Researcher: The target is a GyrI-like small molecule binding domain-containing protein from Alphaproteobacteria: MGLFDFFGGGKKSEAKSGVLEVAWSKNAAGKFRRLPFVELAKENVSGVSAIYVIWHGGVKPGWVYVGMAEDLAMDITDAKQSSEIMSYDMRGGVFITWQTFPAKIAPGVFAFLSDVLQPEVRNPEVDMYMNKEHVKVLPPGYTKESFSRLIG

The starting design is a 70-residue minibinder: NKIKLLIYQTQKFIRISKNVLKELKNAIKKLKKAKNGKKAEKIKKEIKKIIKIFIRLEKSFIKKVKVILQ

Folding the sequences together gives this model.
């Protein structure tokens, strides 16, 4: 493997086989938000299409839900009302993050994250995207190094 | 706002329903063109799968509406 292979030569063509780095949204303090305490009026997410990821903390953290929102404010409102999702708050807190993607790749990101993260609360909408080509992205909280070690 | 959320969920489910109908129509066209029983049986399984997916999506929608209307 040489430097020019990295630059777009052979292996990649492979296609741009790397995992995309994503600037998953954080609050002003640089921290991921607690879902129960998200204040929608302050987040400016009305009418925003986004992929969002929900997880819980604690001694054994876990992924809770992956969504593809047409209007993120509405999806967050739904999530705060979901007993299935919110029941995980007692396991060390329930957190959320999101990011926007171009419309043509968002379904591929959604399918990829749903498959790789295996969230404990399954979003049935993922069934509509089973045939979408995956778009590989780093999940929240991962670097390329840590994600590579996790997947193996 | 409960009314906005209900409209949002309903419009989303309408779009889902339209997509499912398109998939079913396409699968039925393939079934009509199937030349042998193995192909026909595979397509019938595809149609059953599409229907199962829609039923799960319908149940999810109904559950969300019940929460909104409480």
């Amino acid at each position: 493997m040489g430097l020019f292979d990295f630059f777009g030569g052979g292996k990649k063509s492979e296609a741009k086989s790397g995992v995309l780095e994503v600037a998953w949204s954080k609050n002003a303090a640089g921290k991921f938000r607690r879902l129960p305490f998200v204040e929608l009026a302050k987040e400016n997410v009305s009418g925003v299409s986004a992929i969002y990821v929900i997880w819980h903390g604690g001694v054994k953290p876990g992924w809770v839900y992956v969504g593809m929102a047409e209007d993120l404010a509405m999806d967050i409102t739904d999530a705060k009302q979901s007993s299935e999702i919110m029941s995980y708050d007692m396991r060390g807190g329930v957190f959320i993050t999101w990011q926007t993607f171009p419309a043509k790749i968002a379904p591929g990101v959604f399918a990829f994250l749903s498959d790789v993260l295996q969230p404990e609360v399954r979003n049935p909408e993922v069934d509509m995207y089973m045939n979408k080509e995956h778009v590989k992205v780093l999940p929240p909280g991962y670097t390329k190094e840590s994600f590579s070690r996790l997947i193996g | 706002n409960k009314i906005k959320l209900l409209i949002y969920q309903t419009q989303k489910f309408i779009r889902i329903s339209k997509n499912v109908l398109k998939e079913l129509k396409n699968a039925i066209k393939k079934l009509k063109k199937a030349k042998n029983g193995k192909k026909a049986e595979k397509i019938k399984k595809e149609i059953k799968k599409i229907i199962k997916i829609f039923i799960r999506l319908e149940k999810s929608f109904i559950k969300k509406v019940k929460v909104i209307l409480q």

Where does it sit?

Modeller: Its two helices lie on an acidic patch of the target. Helix 1 meets Glu70, Asp71, Met74, Asp75 and Asp78, plus Glu125 and Met128. Helix 2 meets Gln81, Glu84 and the stretch from Pro124 to Met130. All structures and binding effects here are computed, not measured.

Researcher: I'll give changes on the binder, each against the parent, the best design so far. Ile68 only grazes target Gln81. Does Ile68Thr leave binding unchanged?

Modeller: No, predicted binding goes up. Thr68 hydrogen-bonds to Gln81, and binder Asn19 gains contact with target Met128. A hydroxyl probably suits the glutamine's amide better than hydrocarbon does. This variant becomes the parent.

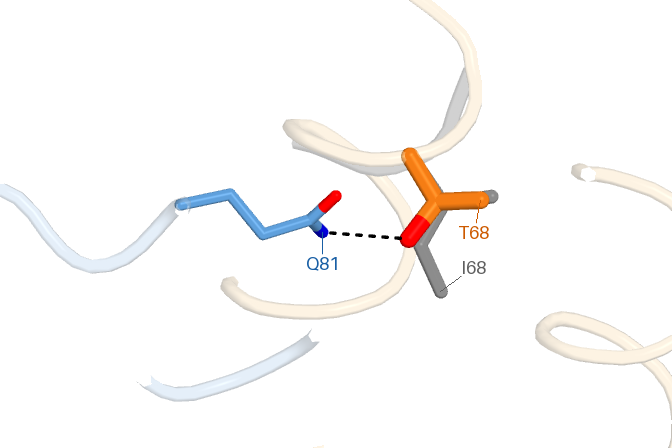
Ile68Thr near target Gln81, with the old side chain gray, the new one orange and target residues blue. Each close-up shows one of several predicted models, with close polar atoms joined by dashes; the text goes by what most predictions agree on, which may be fewer bonds.

Researcher: Leu5 rests on target Met74. Tell me plainly whether Leu5Ser helps or harms.

Modeller: It harms predicted binding. Serine hardly reaches Met74, and binder Thr68 loses its hydrogen bond. The methionine seems to need a larger nonpolar partner.

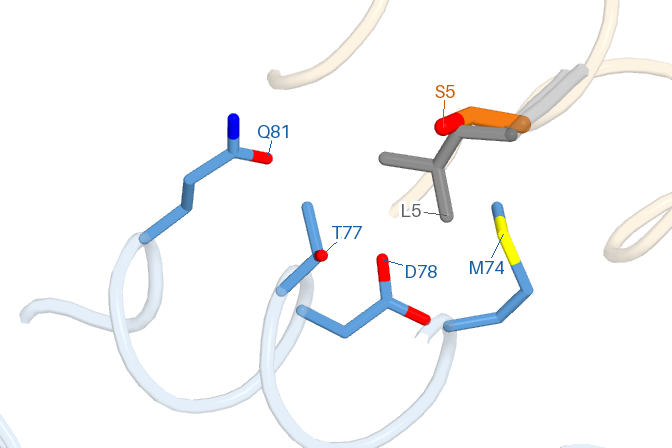
Leu5Ser with target Met74, Thr77, Asp78 and Gln81.

Researcher: Lys12 forms a salt bridge with target Glu125, while Ile16 and Ile53 lie against target Met128 and Asp127. How would Lys12Asp+Ile16Gly+Ile53Tyr fare?

Modeller: Likely far worse than the parent. The binder docks differently, with Asp12 near target Ser82 to Glu84 and Tyr53 on target Asp89 and Met90. Charge reversal beside an acid and a helix-loosening glycine are both plausible causes.

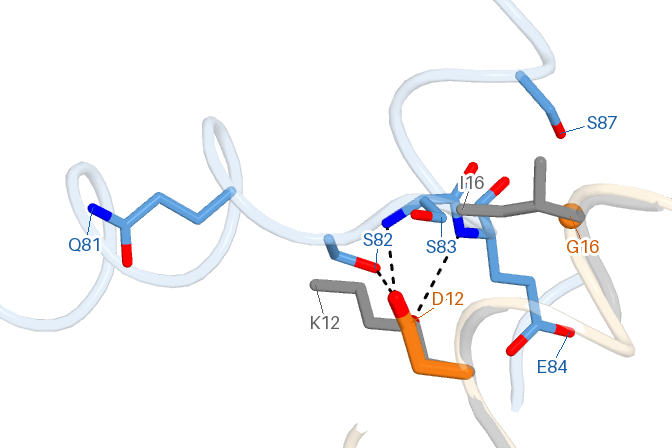
Lys12Asp and Ile16Gly with target Gln81, Ser82, Ser83, Glu84 and Ser87.

Researcher: Tyr8 lies on target Glu70, Asp71 and Met74, hydrogen-bonding to Asp75 and the backbone of Glu70 and Asp71. Does Tyr8Thr leave binding as it is?

Modeller: No, predicted binding falls sharply. Thr8 keeps only Met74, the pose shifts, and binder Asn19 and Thr68 lose their contacts. Threonine has a hydroxyl too, but apparently lacks the reach to use it here.

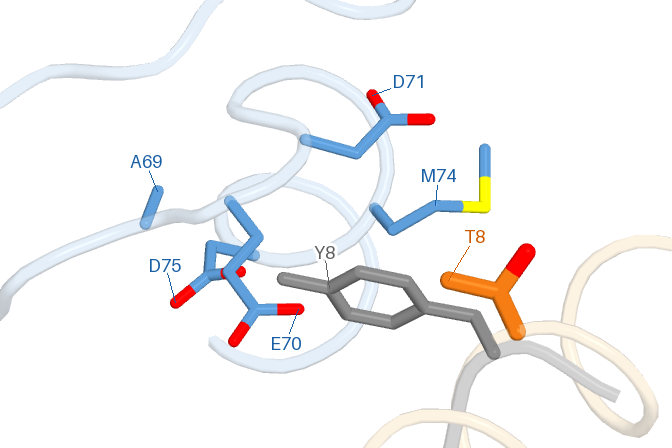
Tyr8Thr with target Ala69, Glu70, Asp71, Met74 and Asp75.

Researcher: Leu5 touches target Met74, Arg15 pairs with target Glu70, and Val67 sits on target Gln81. Does Leu5Ile+Arg15Lys+Val67Ala help or harm?

Modeller: Neither, really, in the predictions, so the parent stays. Ile5 covers Met74 and target Thr77, Lys15 keeps the salt bridge, and Ala67 only brushes Gln81. Binder Lys64 gains a bridge to target Glu125. The chemistry is largely conserved, though small effects could cancel.

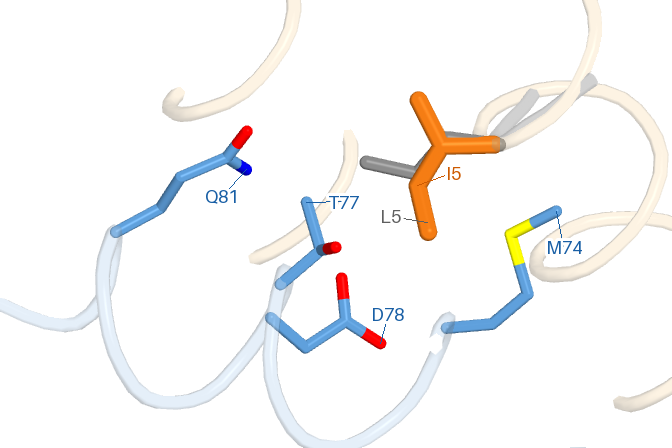
Leu5Ile with target Met74, Thr77, Asp78 and Gln81.

Researcher: Gln9 hydrogen-bonds to target Asp78, Ile53 touches target Asp127, and Leu57 covers target Pro124, Glu125 and Met128. Were the binder to carry Gln9Asn+Ile53Met+Leu57Pro, how would it do?

Modeller: Likely much worse. The shorter Asn9 loses the hydrogen bond, as does binder Thr68. Met53 adds Met128, but Pro57 retains only Pro124. Proline may also distort helix 2, though no change is isolated.

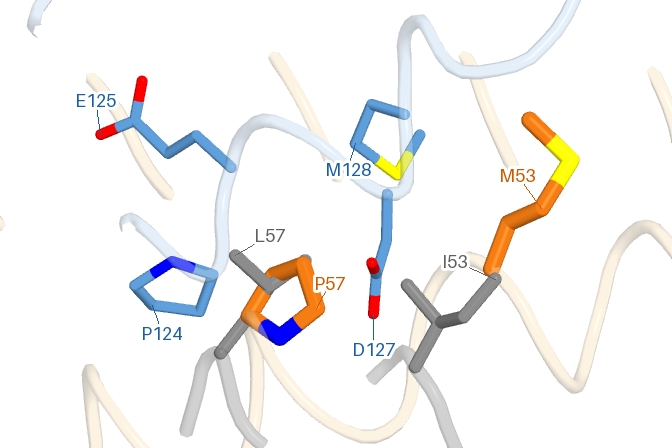
Leu57Pro and Ile53Met with target Pro124, Glu125, Asp127 and Met128.

Researcher: Arg56 pairs with target Asp127, close to target Arg122. Tyr8 holds the target's Glu70 to Asp75 stretch, and Val67 its Gln81. Is binding unchanged by Tyr8Thr+Arg56Leu+Val67Ala?

Modeller: No, predicted binding drops steeply, and no reliable pose emerges. Tyr8Thr was very damaging alone, so it could account for this.

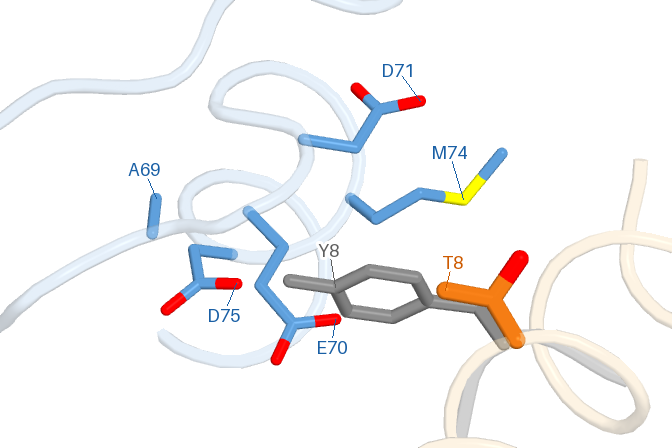
Tyr8Thr with target Ala69, Glu70, Asp71, Met74 and Asp75.

Researcher: Take Val67, against target Gln81, by itself. Does Val67Thr help or harm?

Modeller: Neither, by prediction. Threonine is shaped much like valine and rests on Gln81 similarly, which probably explains the tie. The parent stays.

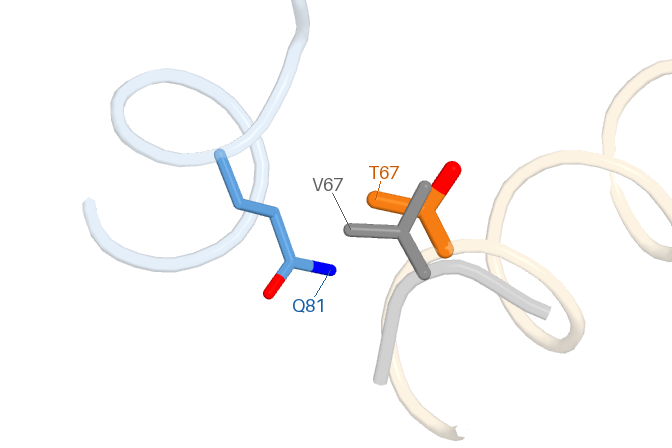
Val67Thr beside target Gln81.

Researcher: Arg15 and Arg56 pair with target Glu70 and Asp127, and Thr68 bonds to target Gln81. How would Arg15Tyr+Arg56Lys+Thr68Met compare?

Modeller: It is expected to be far worse. Tyr15 finds no lasting partner, Lys56 scarcely meets Asp127, and Met68 grazes target Asp78. Binder Asn19 and Val67 lose contact too. The combined loss of polar pairings is the likely cause.

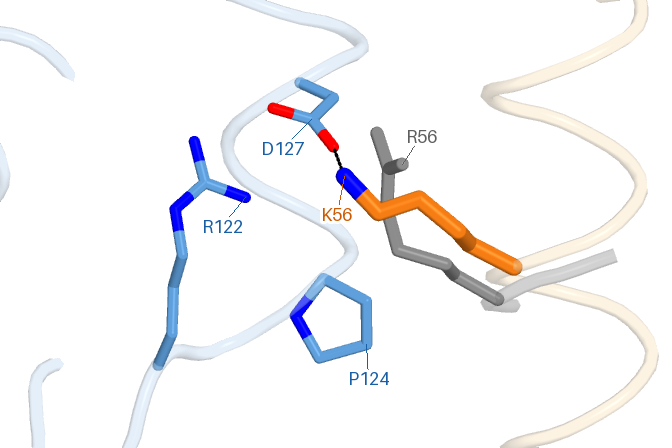
Arg56Lys with target Arg122, Pro124 and Asp127.

Researcher: Lys12 bridges to target Glu125, while Ile53 and Lys64 lean on target Asp127 and Asp78. Does Lys12Glu+Ile53Leu+Lys64Ser leave binding unchanged?

Modeller: No, predicted binding goes far down, with no dependable pose. Removing two positive charges and adding a negative one probably suits this acidic surface poorly.

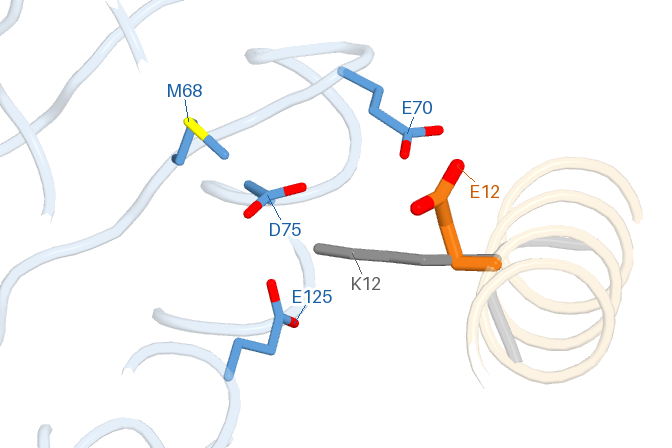
Lys12Glu with target Met68, Glu70, Asp75 and Glu125.

Researcher: Back to Leu5 on target Met74. Is Leu5Tyr a help or a harm?

Modeller: A large predicted harm. Tyr5 leaves Met74 and hydrogen-bonds to target Asp78, which binder Gln9 loses. Binder Lys63 loses its bridge to target Glu84, and contact with target Met128 passes from binder Asn19 to Val20. The ring seems too bulky for leucine's place.

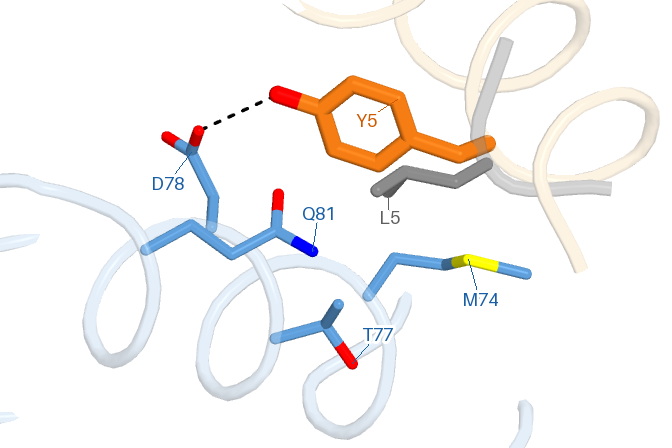
Leu5Tyr with target Met74, Thr77, Asp78 and Gln81.

Researcher: Ile16 touches target Met128, Lys63 pairs with target Glu84, and Lys64 lies on target Asp78. How would Ile16Phe+Lys63Leu+Lys64Phe fare?

Modeller: Likely far below the parent. Phe16 moves onto target Glu125, which binder Leu57 no longer touches. Leu63 has no stable contact, while Phe64 stays on Asp78. Lost positive charge and added bulk could both contribute.

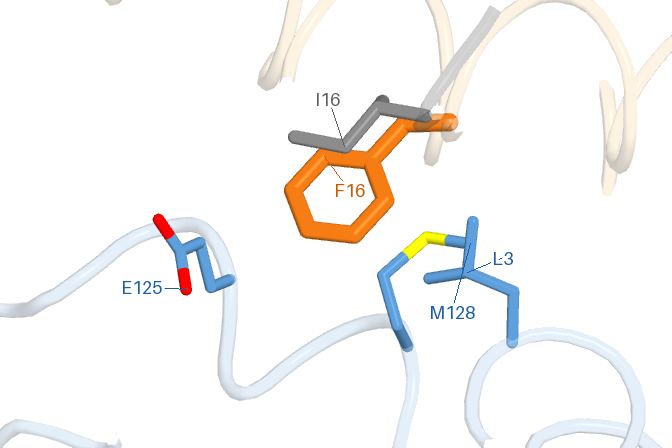
Ile16Phe with target Leu3, Glu125 and Met128.

Researcher: Arg56 sits between its partner, target Asp127, and the like charge of target Arg122. Does Arg56Ser leave binding unchanged?

Modeller: Yes, roughly unchanged in the predictions, and the parent stays. Ser56 merely brushes target Pro124. Perhaps losing the repulsion offsets losing the salt bridge.

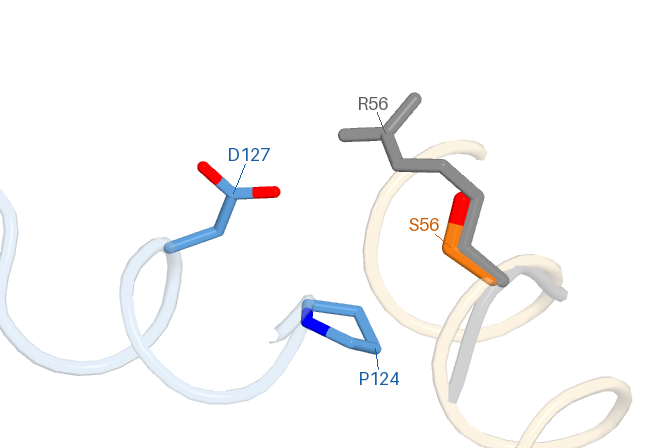
Arg56Ser with target Pro124 and Asp127.

Researcher: Lys12 pairs with target Glu125, Ile16 rests on target Met128, and Ser60 on target Pro124. Plainly, does Lys12Arg+Ile16Leu+Ser60Asp help or harm?

Modeller: It helps predicted binding and becomes the parent. Arg12 bridges both target Asp75 and Glu125 and hydrogen-bonds to the backbone of target Met68. Leu16 lies on Glu125, and binder Val20 replaces Asn19 on Met128. Asp60 keeps Pro124 but sits near Glu125's like charge. Arginine's broad charged tip may explain the gain, but the three changes share the credit.

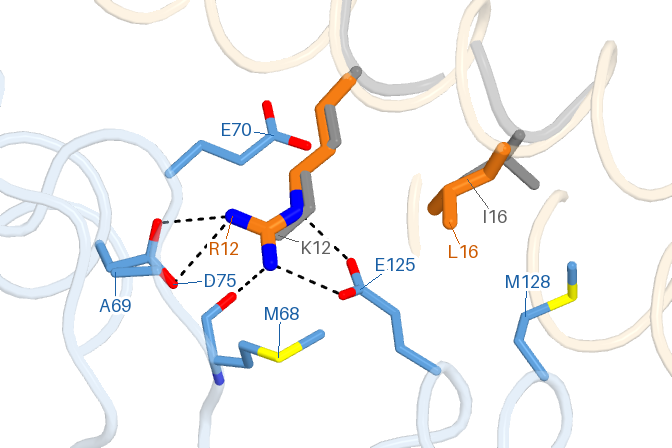
Lys12Arg and Ile16Leu with target Met68, Ala69, Glu70, Asp75, Glu125 and Met128.

Researcher: Tyr8 still holds the target's Glu70 to Asp75 stretch, Leu57 covers its Pro124, Glu125 and Met128, and Asp60 touches Pro124. How would Tyr8Trp+Leu57His+Asp60Val fare against this parent?

Modeller: Likely far worse. The pose changes, putting Trp8 on Pro124 and Glu125, His57 on target Met74, and Val60 on Glu70. Tryptophan may be unable to copy tyrosine's hydrogen bonds, though the other changes could matter too.

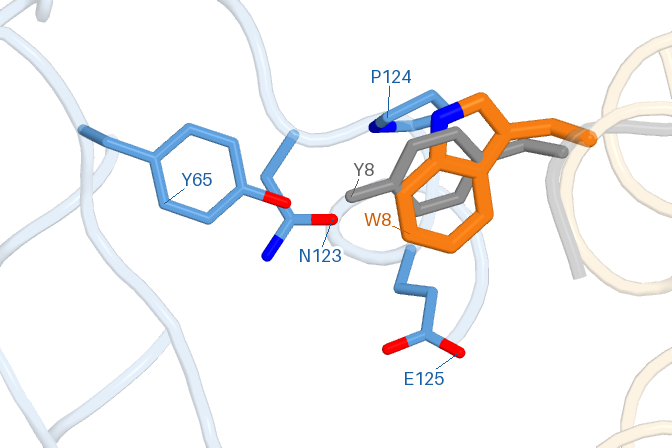
Tyr8Trp with target Tyr65, Asn123, Pro124 and Glu125.

Researcher: Gln9 bonds to target Asp78, Arg15 pairs with target Glu70, and Asp60 rests on target Pro124. Does Gln9Leu+Arg15Lys+Asp60Gln leave binding the same?

Modeller: No, predicted binding falls heavily, and no trustworthy pose remains. Lys15 appeared in a neutral variant earlier, so suspicion falls more on Leu9, which cannot hydrogen-bond to Asp78. Gln60 isn't ruled out.

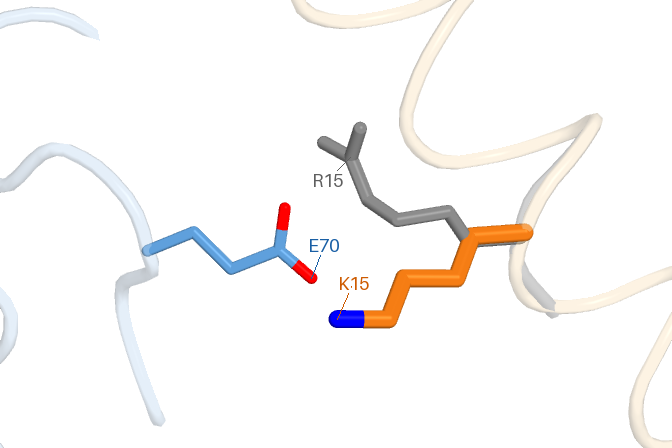
Arg15Lys beside target Glu70.

Researcher: Lys4 and Leu5 touch target Met74, Leu5 also Thr77, and Arg12 holds target Met68, Asp75 and Glu125. Does Lys4Arg+Leu5Ile+Arg12Lys help or harm?

Modeller: It harms, by prediction. Yet all three positions keep their partners, Lys12 included. Binder Arg56 again nears target Arg122, while binder Asp60 escapes Glu125's charge. The contacts don't clearly explain the loss.

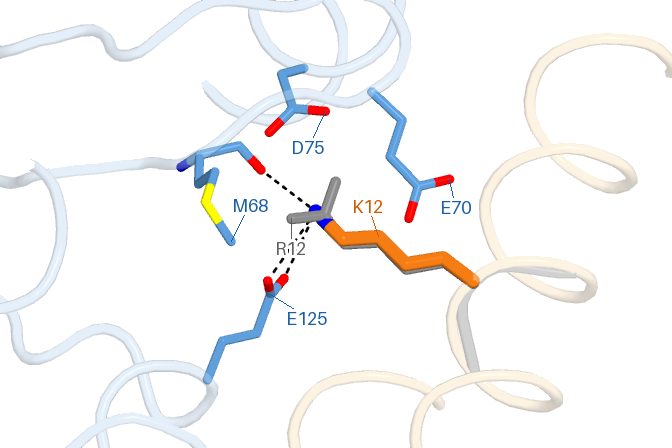
Arg12Lys with target Met68, Glu70, Asp75 and Glu125.

Researcher: Gln9 has that hydrogen bond to target Asp78. How would Gln9Arg fare?

Modeller: Likely worse than the parent. Arg9 forms a salt bridge with Asp78, but binder Lys64 loses that residue and binder Thr68 loses its bond to target Gln81. The longer side chain may unsettle helix 2's contacts.

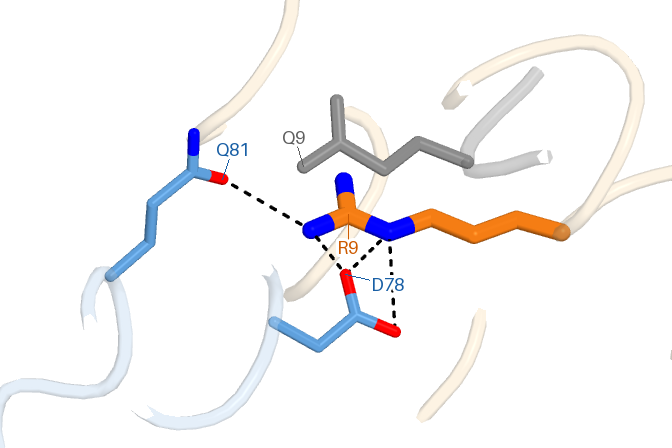
Gln9Arg with target Asp78 and Gln81.

Researcher: Which design comes out best?

Modeller: The one carrying Lys12Arg+Ile16Leu+Ser60Asp+Ile68Thr, with a confidently modelled interface and better predicted binding than the start: NKIKLLIYQTQRFIRLSKNVLKELKNAIKKLKKAKNGKKAEKIKKEIKKIIKIFIRLEKDFIKKVKVTLQ

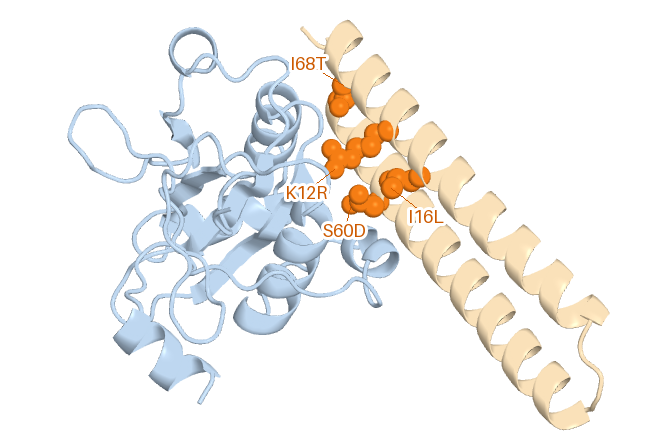
The final complex, target pale blue and binder pale orange, with side chains that differ from the start as orange spheres.

Researcher: So what does this target want from a binder?

Modeller: On helix 1, the predictions favor Tyr8 against the target's Glu70 to Asp75 stretch, a medium aliphatic residue like Leu5 on target Met74, and Gln9 at target Asp78. They favor positive charges at 12 and 15, with Arg12 spanning target Asp75 and Glu125. On helix 2 they favor Thr68 bonding to target Gln81 and, less certainly, Leu57 on target Pro124 and Met128, with lysines at 63 and 64. Positions 56 and 67 tolerate serine and threonine respectively.

They disfavor replacing Tyr8 or Gln9, and putting serine or tyrosine at 5. Acids at 12 and helix-breaking residues also look unfavorable, though they appear only alongside other changes. A new salt bridge or hydrogen bond can still lower predicted binding when it costs neighboring contacts.